The target is a DUF4286 domain-containing protein, and the binder is a nanobody. The site spans part of a helix, the loop after it and the start of a strand.

Target sequence: MTRKALLLVHSNAVDGQDDDFNSWYDQVHIPQLLERVPGVVRASRYEASPDRRPLPERYLAVYEIEADDPAAVVKAINKAAAGGELDMSPAMDVSRPPVMALYEPLGGR

Starting nanobody: EVQLVESGGGLVQAGGSLRLSCVASGINLRDYPIAWYRQPPGNERDWVATIFAHLTAYADSVKGRFTVSRDNAKNTLYLQMNSLEPEDTATYYCWDHEHKIWGQGTLVTVSS

Folding the sequences together gives this model.
Amino acid sequence: MTRKALLLVHSNAVDGQDDDFNSWYDQVHIPQLLERVPGVVRASRYEASPDRRPLPERYLAVYEIEADDPAAVVKAINKAAAGGELDMSPAMDVSRPPVMALYEPLGGR
Amino acid sequence: EVQLVESGGGLVQAGGSLRLSCVASGINLRDYPIAWYRQPPGNERDWVATIFAHLTAYADSVKGRFTVSRDNAKNTLYLQMNSLEPEDTATYYCWDHEHKIWGQGTLVTVSS
Repeated sequence: MTRKALLLVHSNAVDGQDDDFNSWYDQVHIPQLLERVPGVVRASRYEASPDRRPLPERYLAVYEIEADDPAAVVKAINKAAAGGELDMSPAMDVSRPPVMALYEPLGGR
Repeated sequence: EVQLVESGGGLVQAGGSLRLSCVASGINLRDYPIAWYRQPPGNERDWVATIFAHLTAYADSVKGRFTVSRDNAKNTLYLQMNSLEPEDTATYYCWDHEHKIWGQGTLVTVSS
């Protein structure tokens, strides 16, 4: 049974490297995820609003997932990053590493 | 159940070297951001180093002296500490950022 979910990835750029981080994220990272990780069907990116910024992460990627097991898609993303299937940028601040949260629809499907 | 167990601490003279290990169970360390922190006596825990995928980052106080690495076959994270100073005396912890799990810690004492 194919299920829908949202994966929210909060992250930060290395200080002073926001342009490199955003260029890599938009031009390399998201296209590779959409191409190489089954179940990732759409992606969009957001920056924390200066008016309302309670979280320490400045950037948010929102992935729409469609898969029999959305949690397995998240594990596949992490494995692909660690295994070199995704080109990871040194502009991503791993001293403040990404925080991933998986959400499922209310009211079912 | 995710568990992290540190080892390799001990007493070492200033200028010496020591390698700490953090063995994980319940997860593959390769897949998650894992960090070393240290808590000097009477102080807060300070971030030391993080590894995620192939990326690493270090606190300024340890750059050039400490190296974090990972052995995926042994599911073990290492911290190689060189040119140790008395100010490096602390309990060292590994930290799994995603699961919010600390290890029990391993004590490093650097004497003059």

All structures and outcomes described here are computed, and none has been measured. Residues are numbered sequentially along each chain, not by an antibody scheme.

The target's helix presents Asn78, Lys79, Ala81 and Ala82, while its largely nonpolar loop includes Met88, Pro90, Met92, Val94, Pro97 and Pro98. At the start, the nanobody's CDR2 lies along this loop, and its framework residue Trp47 rests on target Ser95. Pro33 in CDR1 and His97 in CDR3 both meet target Pro97.

The first design makes the substitution His54→Asn in CDR2 and is predicted to bind more tightly than the starting nanobody. The histidine rests against target Met88, whereas the smaller asparagine only grazes Met88 and Ala81. Elsewhere, binder Arg30 gains contact with target Lys79. The benefit may come from a small change in how the binder sits, since the asparagine itself does little. This design becomes the current lead.

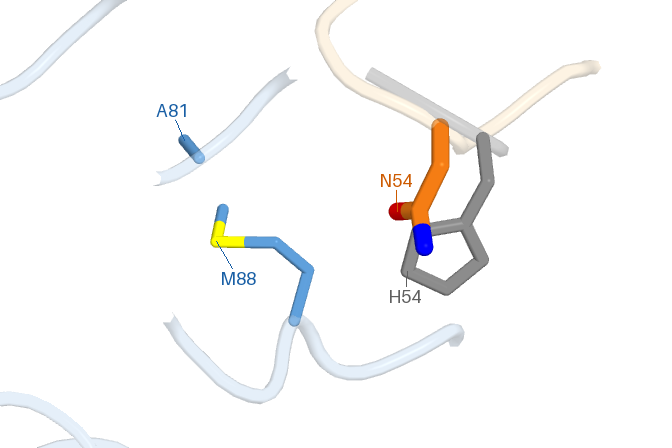
His54→Asn beside target Ala81 and Met88, with the old side chain in gray, the new one in orange and target residues in blue. In every panel, a dashed line is a polar contact in that particular model; the discussion ignores those that don't recur across predictions.

With Phe52→Trp/Thr56→Tyr/Ala57→Leu, predicted affinity decreases sharply. In the lead, Phe52 lies against target Val94 and Pro98, Ala57 against Val94 and Ser95, and Thr56 just reaches Val94. The new design cannot be placed reliably on the target. Enlarging all three side chains may crowd the loop, but no single substitution can be blamed, and none is kept.

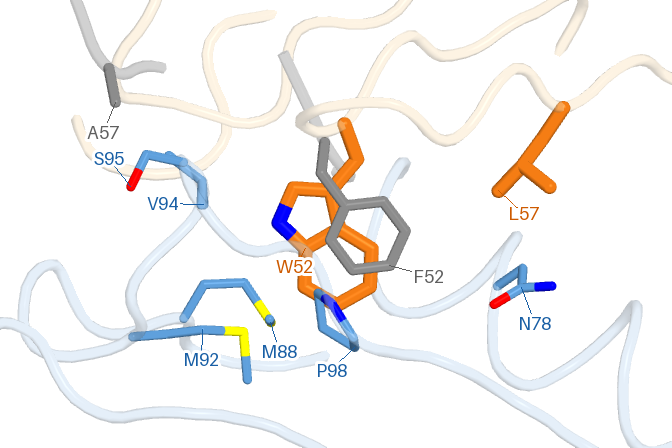
Phe52→Trp and Ala57→Leu, with target Met88, Met92, Val94, Ser95 and Pro98.

Asp31→Gln/Pro33→Val/Leu55→Asp is predicted to weaken binding greatly. Beforehand, Asp31 has a backbone hydrogen bond with target Asn78, Pro33 meets target Pro97, and Leu55 nestles among target Met88, Ser89, Met92 and Val94. Afterward there is no dependable binding arrangement. Burying a carboxylate in the leucine's mostly nonpolar surroundings is a plausible cause, although the CDR1 substitutions may contribute. The lead is unchanged.

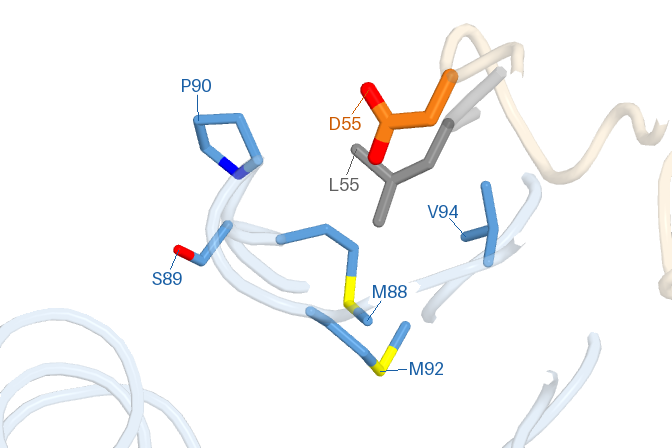
Leu55→Asp among target Met88, Ser89, Pro90, Met92 and Val94.

Asp31→Glu, made alone, leaves predicted affinity about the same. The backbone hydrogen bond with target Asn78 survives, though the close packing against that residue does not. The position seems to tolerate a longer acidic side chain without profiting from it, and the lead keeps Asp31.

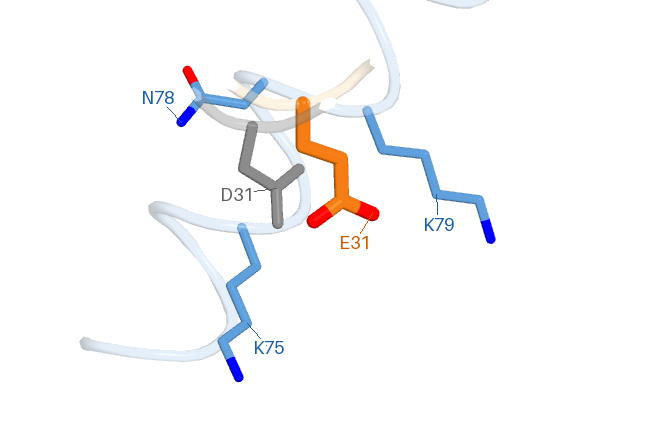
Asp31→Glu near target Lys75, Asn78 and Lys79.

For Pro33→Tyr/Thr56→Ile/Glu98→Asp, the predicted effect is positive. Where proline meets only target Pro97, tyrosine spreads across Met92, Val94, Pro97 and Pro98. Binder residue 56 still only brushes target Val94, and binder residue 98 trades a faint contact with target Met100 for one with Asn78.

The surroundings adjust too. Binder His97 gains a hydrogen bond to the backbone of target Pro98, and binder Phe52 shifts from target Val94 to Ala81. Asp31 replaces Arg30 against target Lys79, ending a close approach of two positive charges. An aromatic ring suits a surface of proline, valine and methionine, so Tyr33 is the likeliest contributor, but this design does not isolate it. All three substitutions enter the current lead.

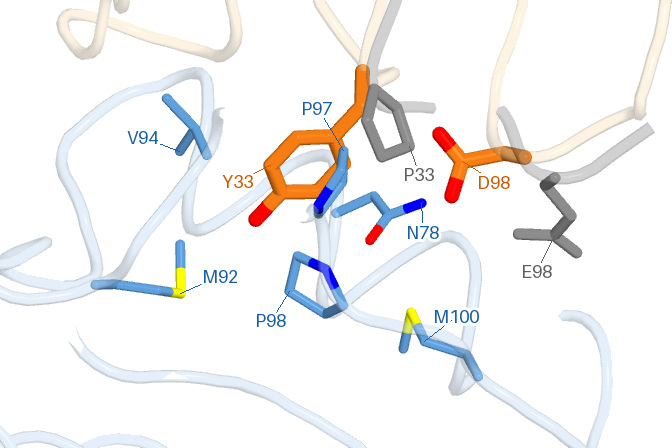
Pro33→Tyr and Glu98→Asp, with target Asn78, Met92, Val94, Pro97, Pro98 and Met100.

The design carrying Leu55→Glu is predicted to bind more weakly. Leucine here contacts target Ser89, Pro90 and Val94, while glutamate scarcely reaches Val94. Binder Tyr33 also loses target Met92, and new contacts from Phe52 and Ala53 to target Ala82 do not compensate. A charged group probably prefers water to this part of the loop. Leu55 stays.

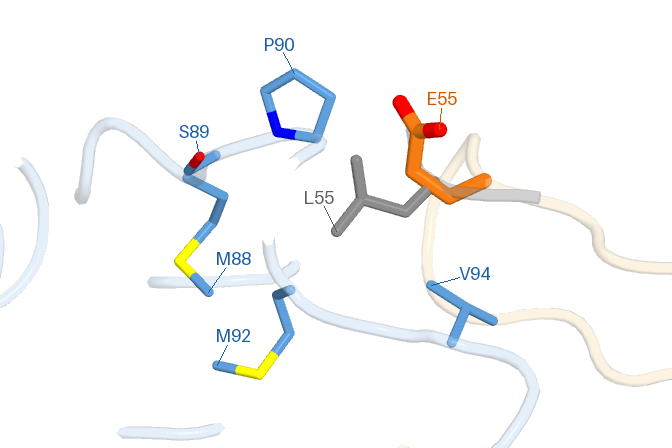
Leu55→Glu alongside target Met88, Ser89, Pro90, Met92 and Val94.

Ile34→Met in CDR1 is predicted to strengthen binding. Neither side chain has a lasting contact with the target. Elsewhere, binder Leu55 gains target Met88, and binder Ala57 eases away from target Ser95. Methionine may alter packing within the nanobody and so reposition its loops, but the contacts do not establish a reason. Met34 joins the current lead.

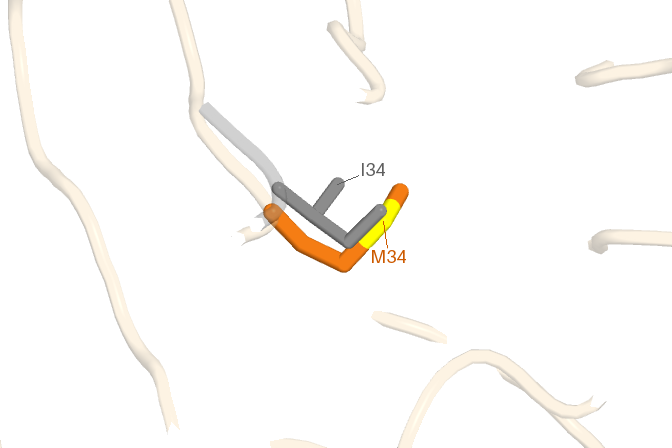
Ile34→Met, with no target residue close enough to be drawn.

Leu55→Val/Ile56→Tyr/Ala57→Asp has a strongly negative predicted effect. The contacts change too little to explain it: valine still meets target Met88 and Val94, residues 56 and 57 remain at the fringe of Val94, and binder Ala53 gains target Ala82. The shorter valine may fill the space less well, or the aspartate may be unwelcome beside a nonpolar residue. The design is set aside.

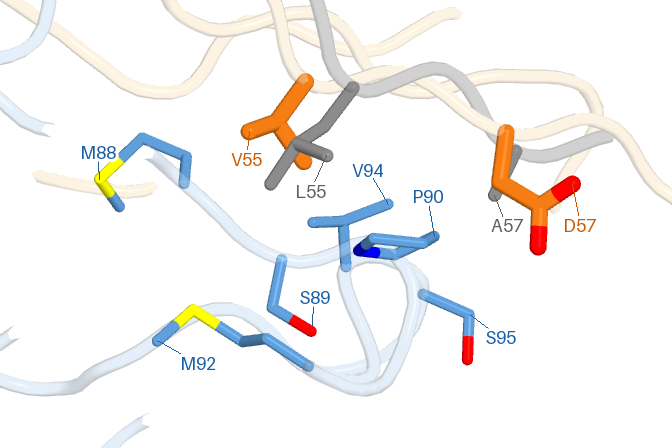
Leu55→Val and Ala57→Asp by the target loop, including Met88, Met92, Val94 and Ser95.

With Phe52→Tyr/Leu55→Asn/Asp98→Tyr, the nanobody is predicted to bind far more weakly. In the lead, Phe52 covers target Ala81 and Ala82, Leu55 sits against target Met88 and Val94, and binder Asp98 has no consistent partner. No trustworthy complex emerges for the new design. Adding polar groups at two nonpolar contacts could account for this, though the tyrosine at 98 cannot be excluded. The lead stands.

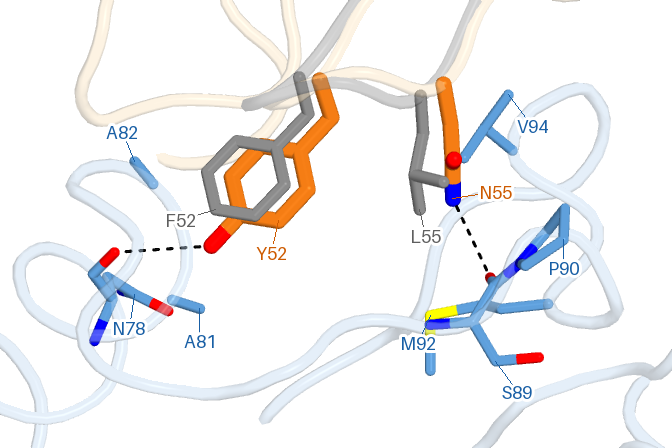
Phe52→Tyr and Leu55→Asn, with target Ala81, Ala82, Pro90, Met92 and Val94.

Asp31→Gly is predicted to weaken binding substantially. Aspartate lightly touches target Asn78, Lys79 and Ala82. Glycine loses the touch on Lys79, while binder Ala53 gains target Ala82. That is little change for so large an effect, so added flexibility in CDR1 or the loss of a polar group near the lysine may be involved. Asp31 is retained.

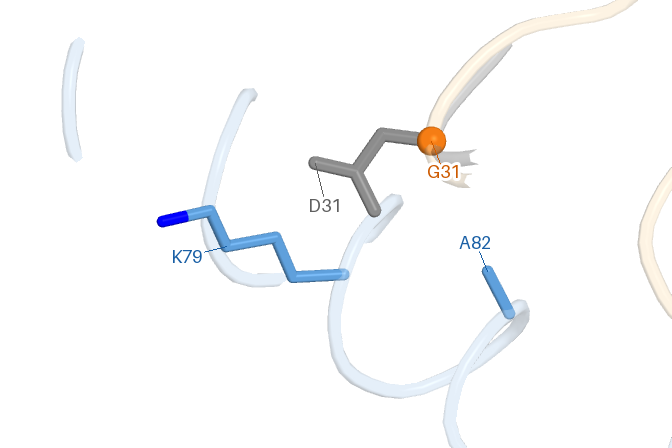
Asp31→Gly opposite target Lys79 and Ala82.

For Asp31→Asn/Tyr33→Arg/Ile56→Trp, predicted affinity decreases steeply. Asp31 and Ile56 make only glancing contacts in the lead, whereas Tyr33 covers target Met92, Val94, Pro97 and Pro98. The altered binder has no well-defined position on the target. Suspicion falls mainly on the flexible, charged arginine, a poor match for that nonpolar patch, but its effect is not separated from the others. Nothing is carried forward.

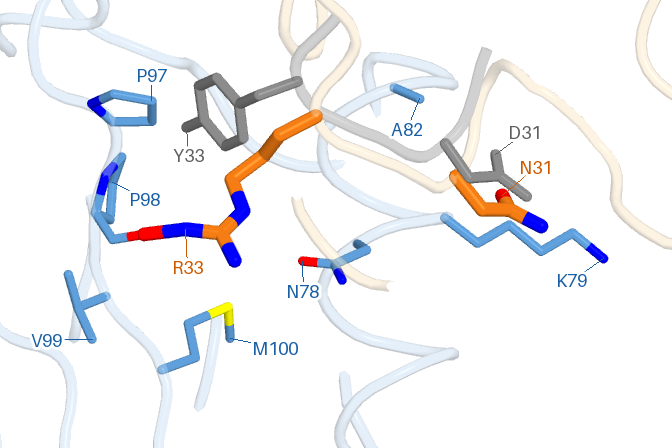
Tyr33→Arg and Asp31→Asn, with target Asn78, Lys79, Ala82, Pro97 and Pro98.

The Asp31→Glu/Tyr33→Phe/His97→Asn design is predicted to bind more weakly. Phenylalanine keeps the tyrosine's packing partners, and glutamate settles against target Lys79. Asparagine still meets target Pro97 but lacks the histidine's hydrogen bond to the backbone of target Pro98. That missing bond is the most visible explanation, although removing the tyrosine hydroxyl could also carry a cost. The current lead remains.

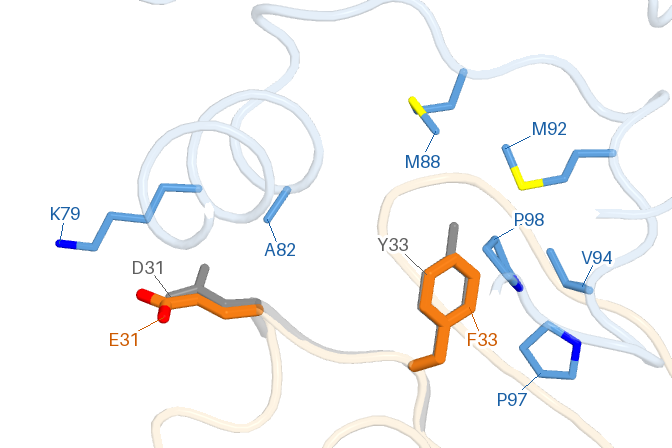
Tyr33→Phe and Asp31→Glu, with target Lys79, Met92, Val94, Pro97 and Pro98.

The predicted effect of Asp31→Ser is strongly negative. Of the aspartate's light contacts, serine keeps only target Ala82, and the wider interface shifts. Binder Tyr33 loses target Val94 and Pro98, and Thr50 loses its hydrogen bond to the Val94 backbone. In exchange, binder Tyr32 meets target Asn78, and Phe52 meets target Met88 and Met92. Together with the glycine result, this suggests that a small residue at 31 supports the interface poorly. Serine is not adopted.

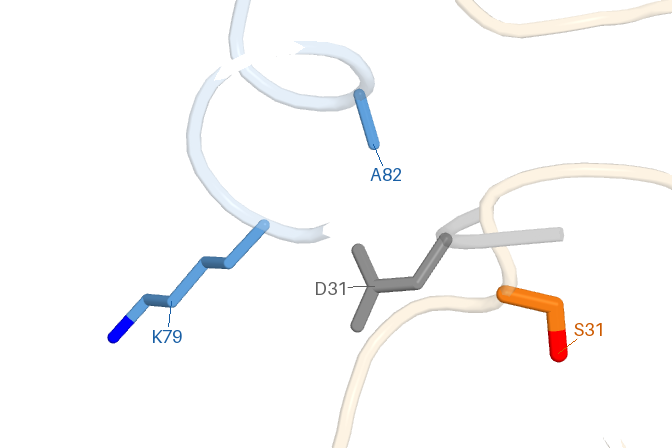
Asp31→Ser next to target Lys79 and Ala82.

Thr50→Asn in CDR2 is predicted to weaken binding. Threonine both presses against target Val94 and hydrogen bonds to its backbone. Asparagine bonds to the backbones of Val94 and Ser95 but gives up the packing. Binder Ala57 moves onto those two residues, while Leu55 loses target Met88. The extra hydrogen bonding apparently does not repay the lost nonpolar fit, and the lead keeps Thr50.

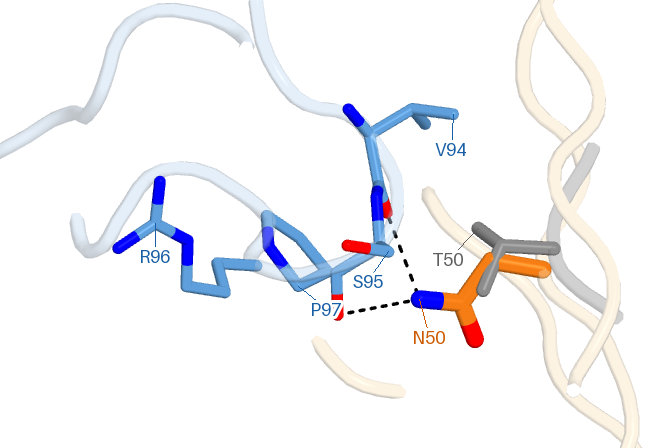
Thr50→Asn beside target Val94, Ser95, Arg96 and Pro97.

Combining Phe52→Leu/Leu55→Val/His97→Tyr brings a large decrease in predicted affinity. The original residues hold different parts of the target: Phe52 the helix alanines, Leu55 the Met88 and Val94 side chains, and His97 the Pro97–Pro98 segment. Their replacements yield no reliable bound structure. Shrinking two contacts while enlarging a third may spoil the fit, but the individual contributions are unknown. The lead is unaltered.

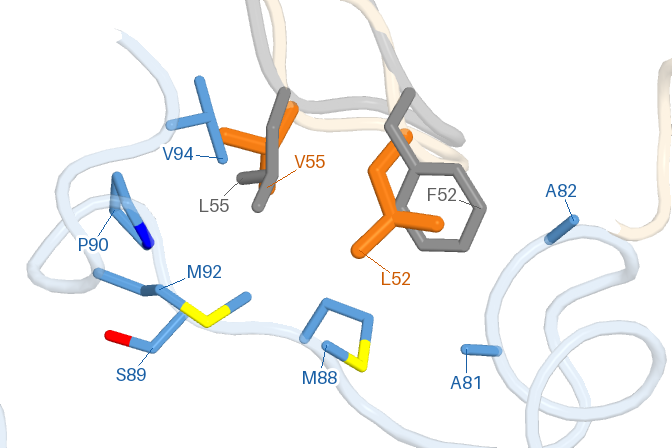
Leu55→Val and Phe52→Leu, with target Ala81, Ala82, Met88, Met92 and Val94.

With Asp31→Asn, the nanobody is predicted to bind about as tightly as the lead. Asparagine makes firmer contact with target Lys79, and binder Arg30 gains a hydrogen bond to the backbone of target Ala82, without a net benefit. Since a neutral residue of similar shape serves equally well, size and polarity seem to matter more here than charge. Asp31 stays in place.

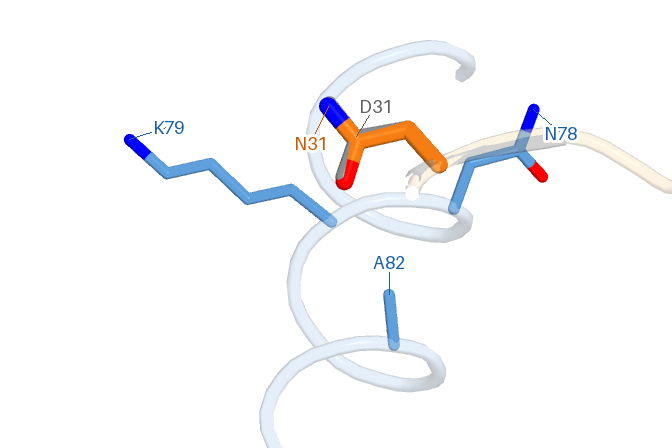
Asp31→Asn near target Asn78, Lys79 and Ala82.

His97→Leu in CDR3 is predicted to weaken binding markedly. Leucine preserves the contact with target Pro97, but its side chain cannot hydrogen bond to the backbone of target Pro98. Binder Ala57 gains target Val94 and Ser95, which does not offset the loss. The earlier design with asparagine here lacks the same bond, supporting the inference that the histidine's polar contact matters. Leucine is not kept.

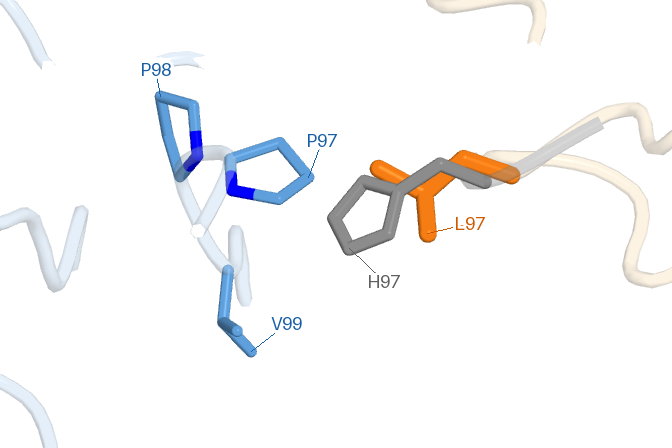
His97→Leu against target Pro97, Pro98 and Val99.

The best design overall carries Pro33→Tyr/Ile34→Met/His54→Asn/Thr56→Ile/Glu98→Asp. It is predicted to bind far more tightly than the starting nanobody, and its interface is modelled with confidence.

Final nanobody: EVQLVESGGGLVQAGGSLRLSCVASGINLRDYYMAWYRQPPGNERDWVATIFANLIAYADSVKGRFTVSRDNAKNTLYLQMNSLEPEDTATYYCWDHDHKIWGQGTLVTVSS

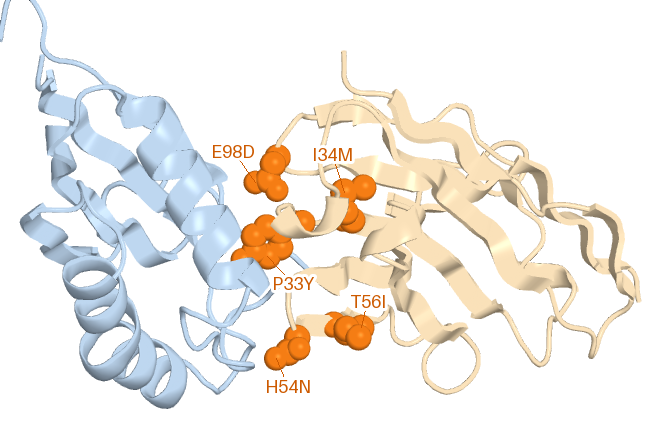
The whole final complex, with the target in pale blue, the binder in pale orange and the side chains that differ from the start as orange spheres.

The predictions favor a binder that covers the target's nonpolar loop and hydrogen bonds to its backbone. At binder position 33 they favor an aromatic ring spanning target Met92, Val94, Pro97 and Pro98. Tyrosine is the supported choice, as phenylalanine makes the same contacts but appears only in a design predicted to bind more weakly. Leu55 supplies a nonpolar side chain for target Met88 and Val94, Phe52 covers target Ala81 and Ala82, and Trp47, which is never varied, rests on target Ser95.

Two binder residues combine packing with a hydrogen bond: Thr50 at target Val94, and His97 at target Pro97 and Pro98. Replacements that keep only one of those roles lower predicted affinity. At the edge of the site, position 31 suits aspartate or asparagine, with glutamate tolerated in an earlier lead. Met34 and Asn54 each improve predicted binding with little or no direct contact.

The predictions argue against an acidic residue at 55, glycine or serine at 31, asparagine at 50 and leucine at 97. Arginine at 33, replacements for Phe52 and added bulk across CDR2 also look unfavorable, though that evidence comes only from designs with several substitutions at once.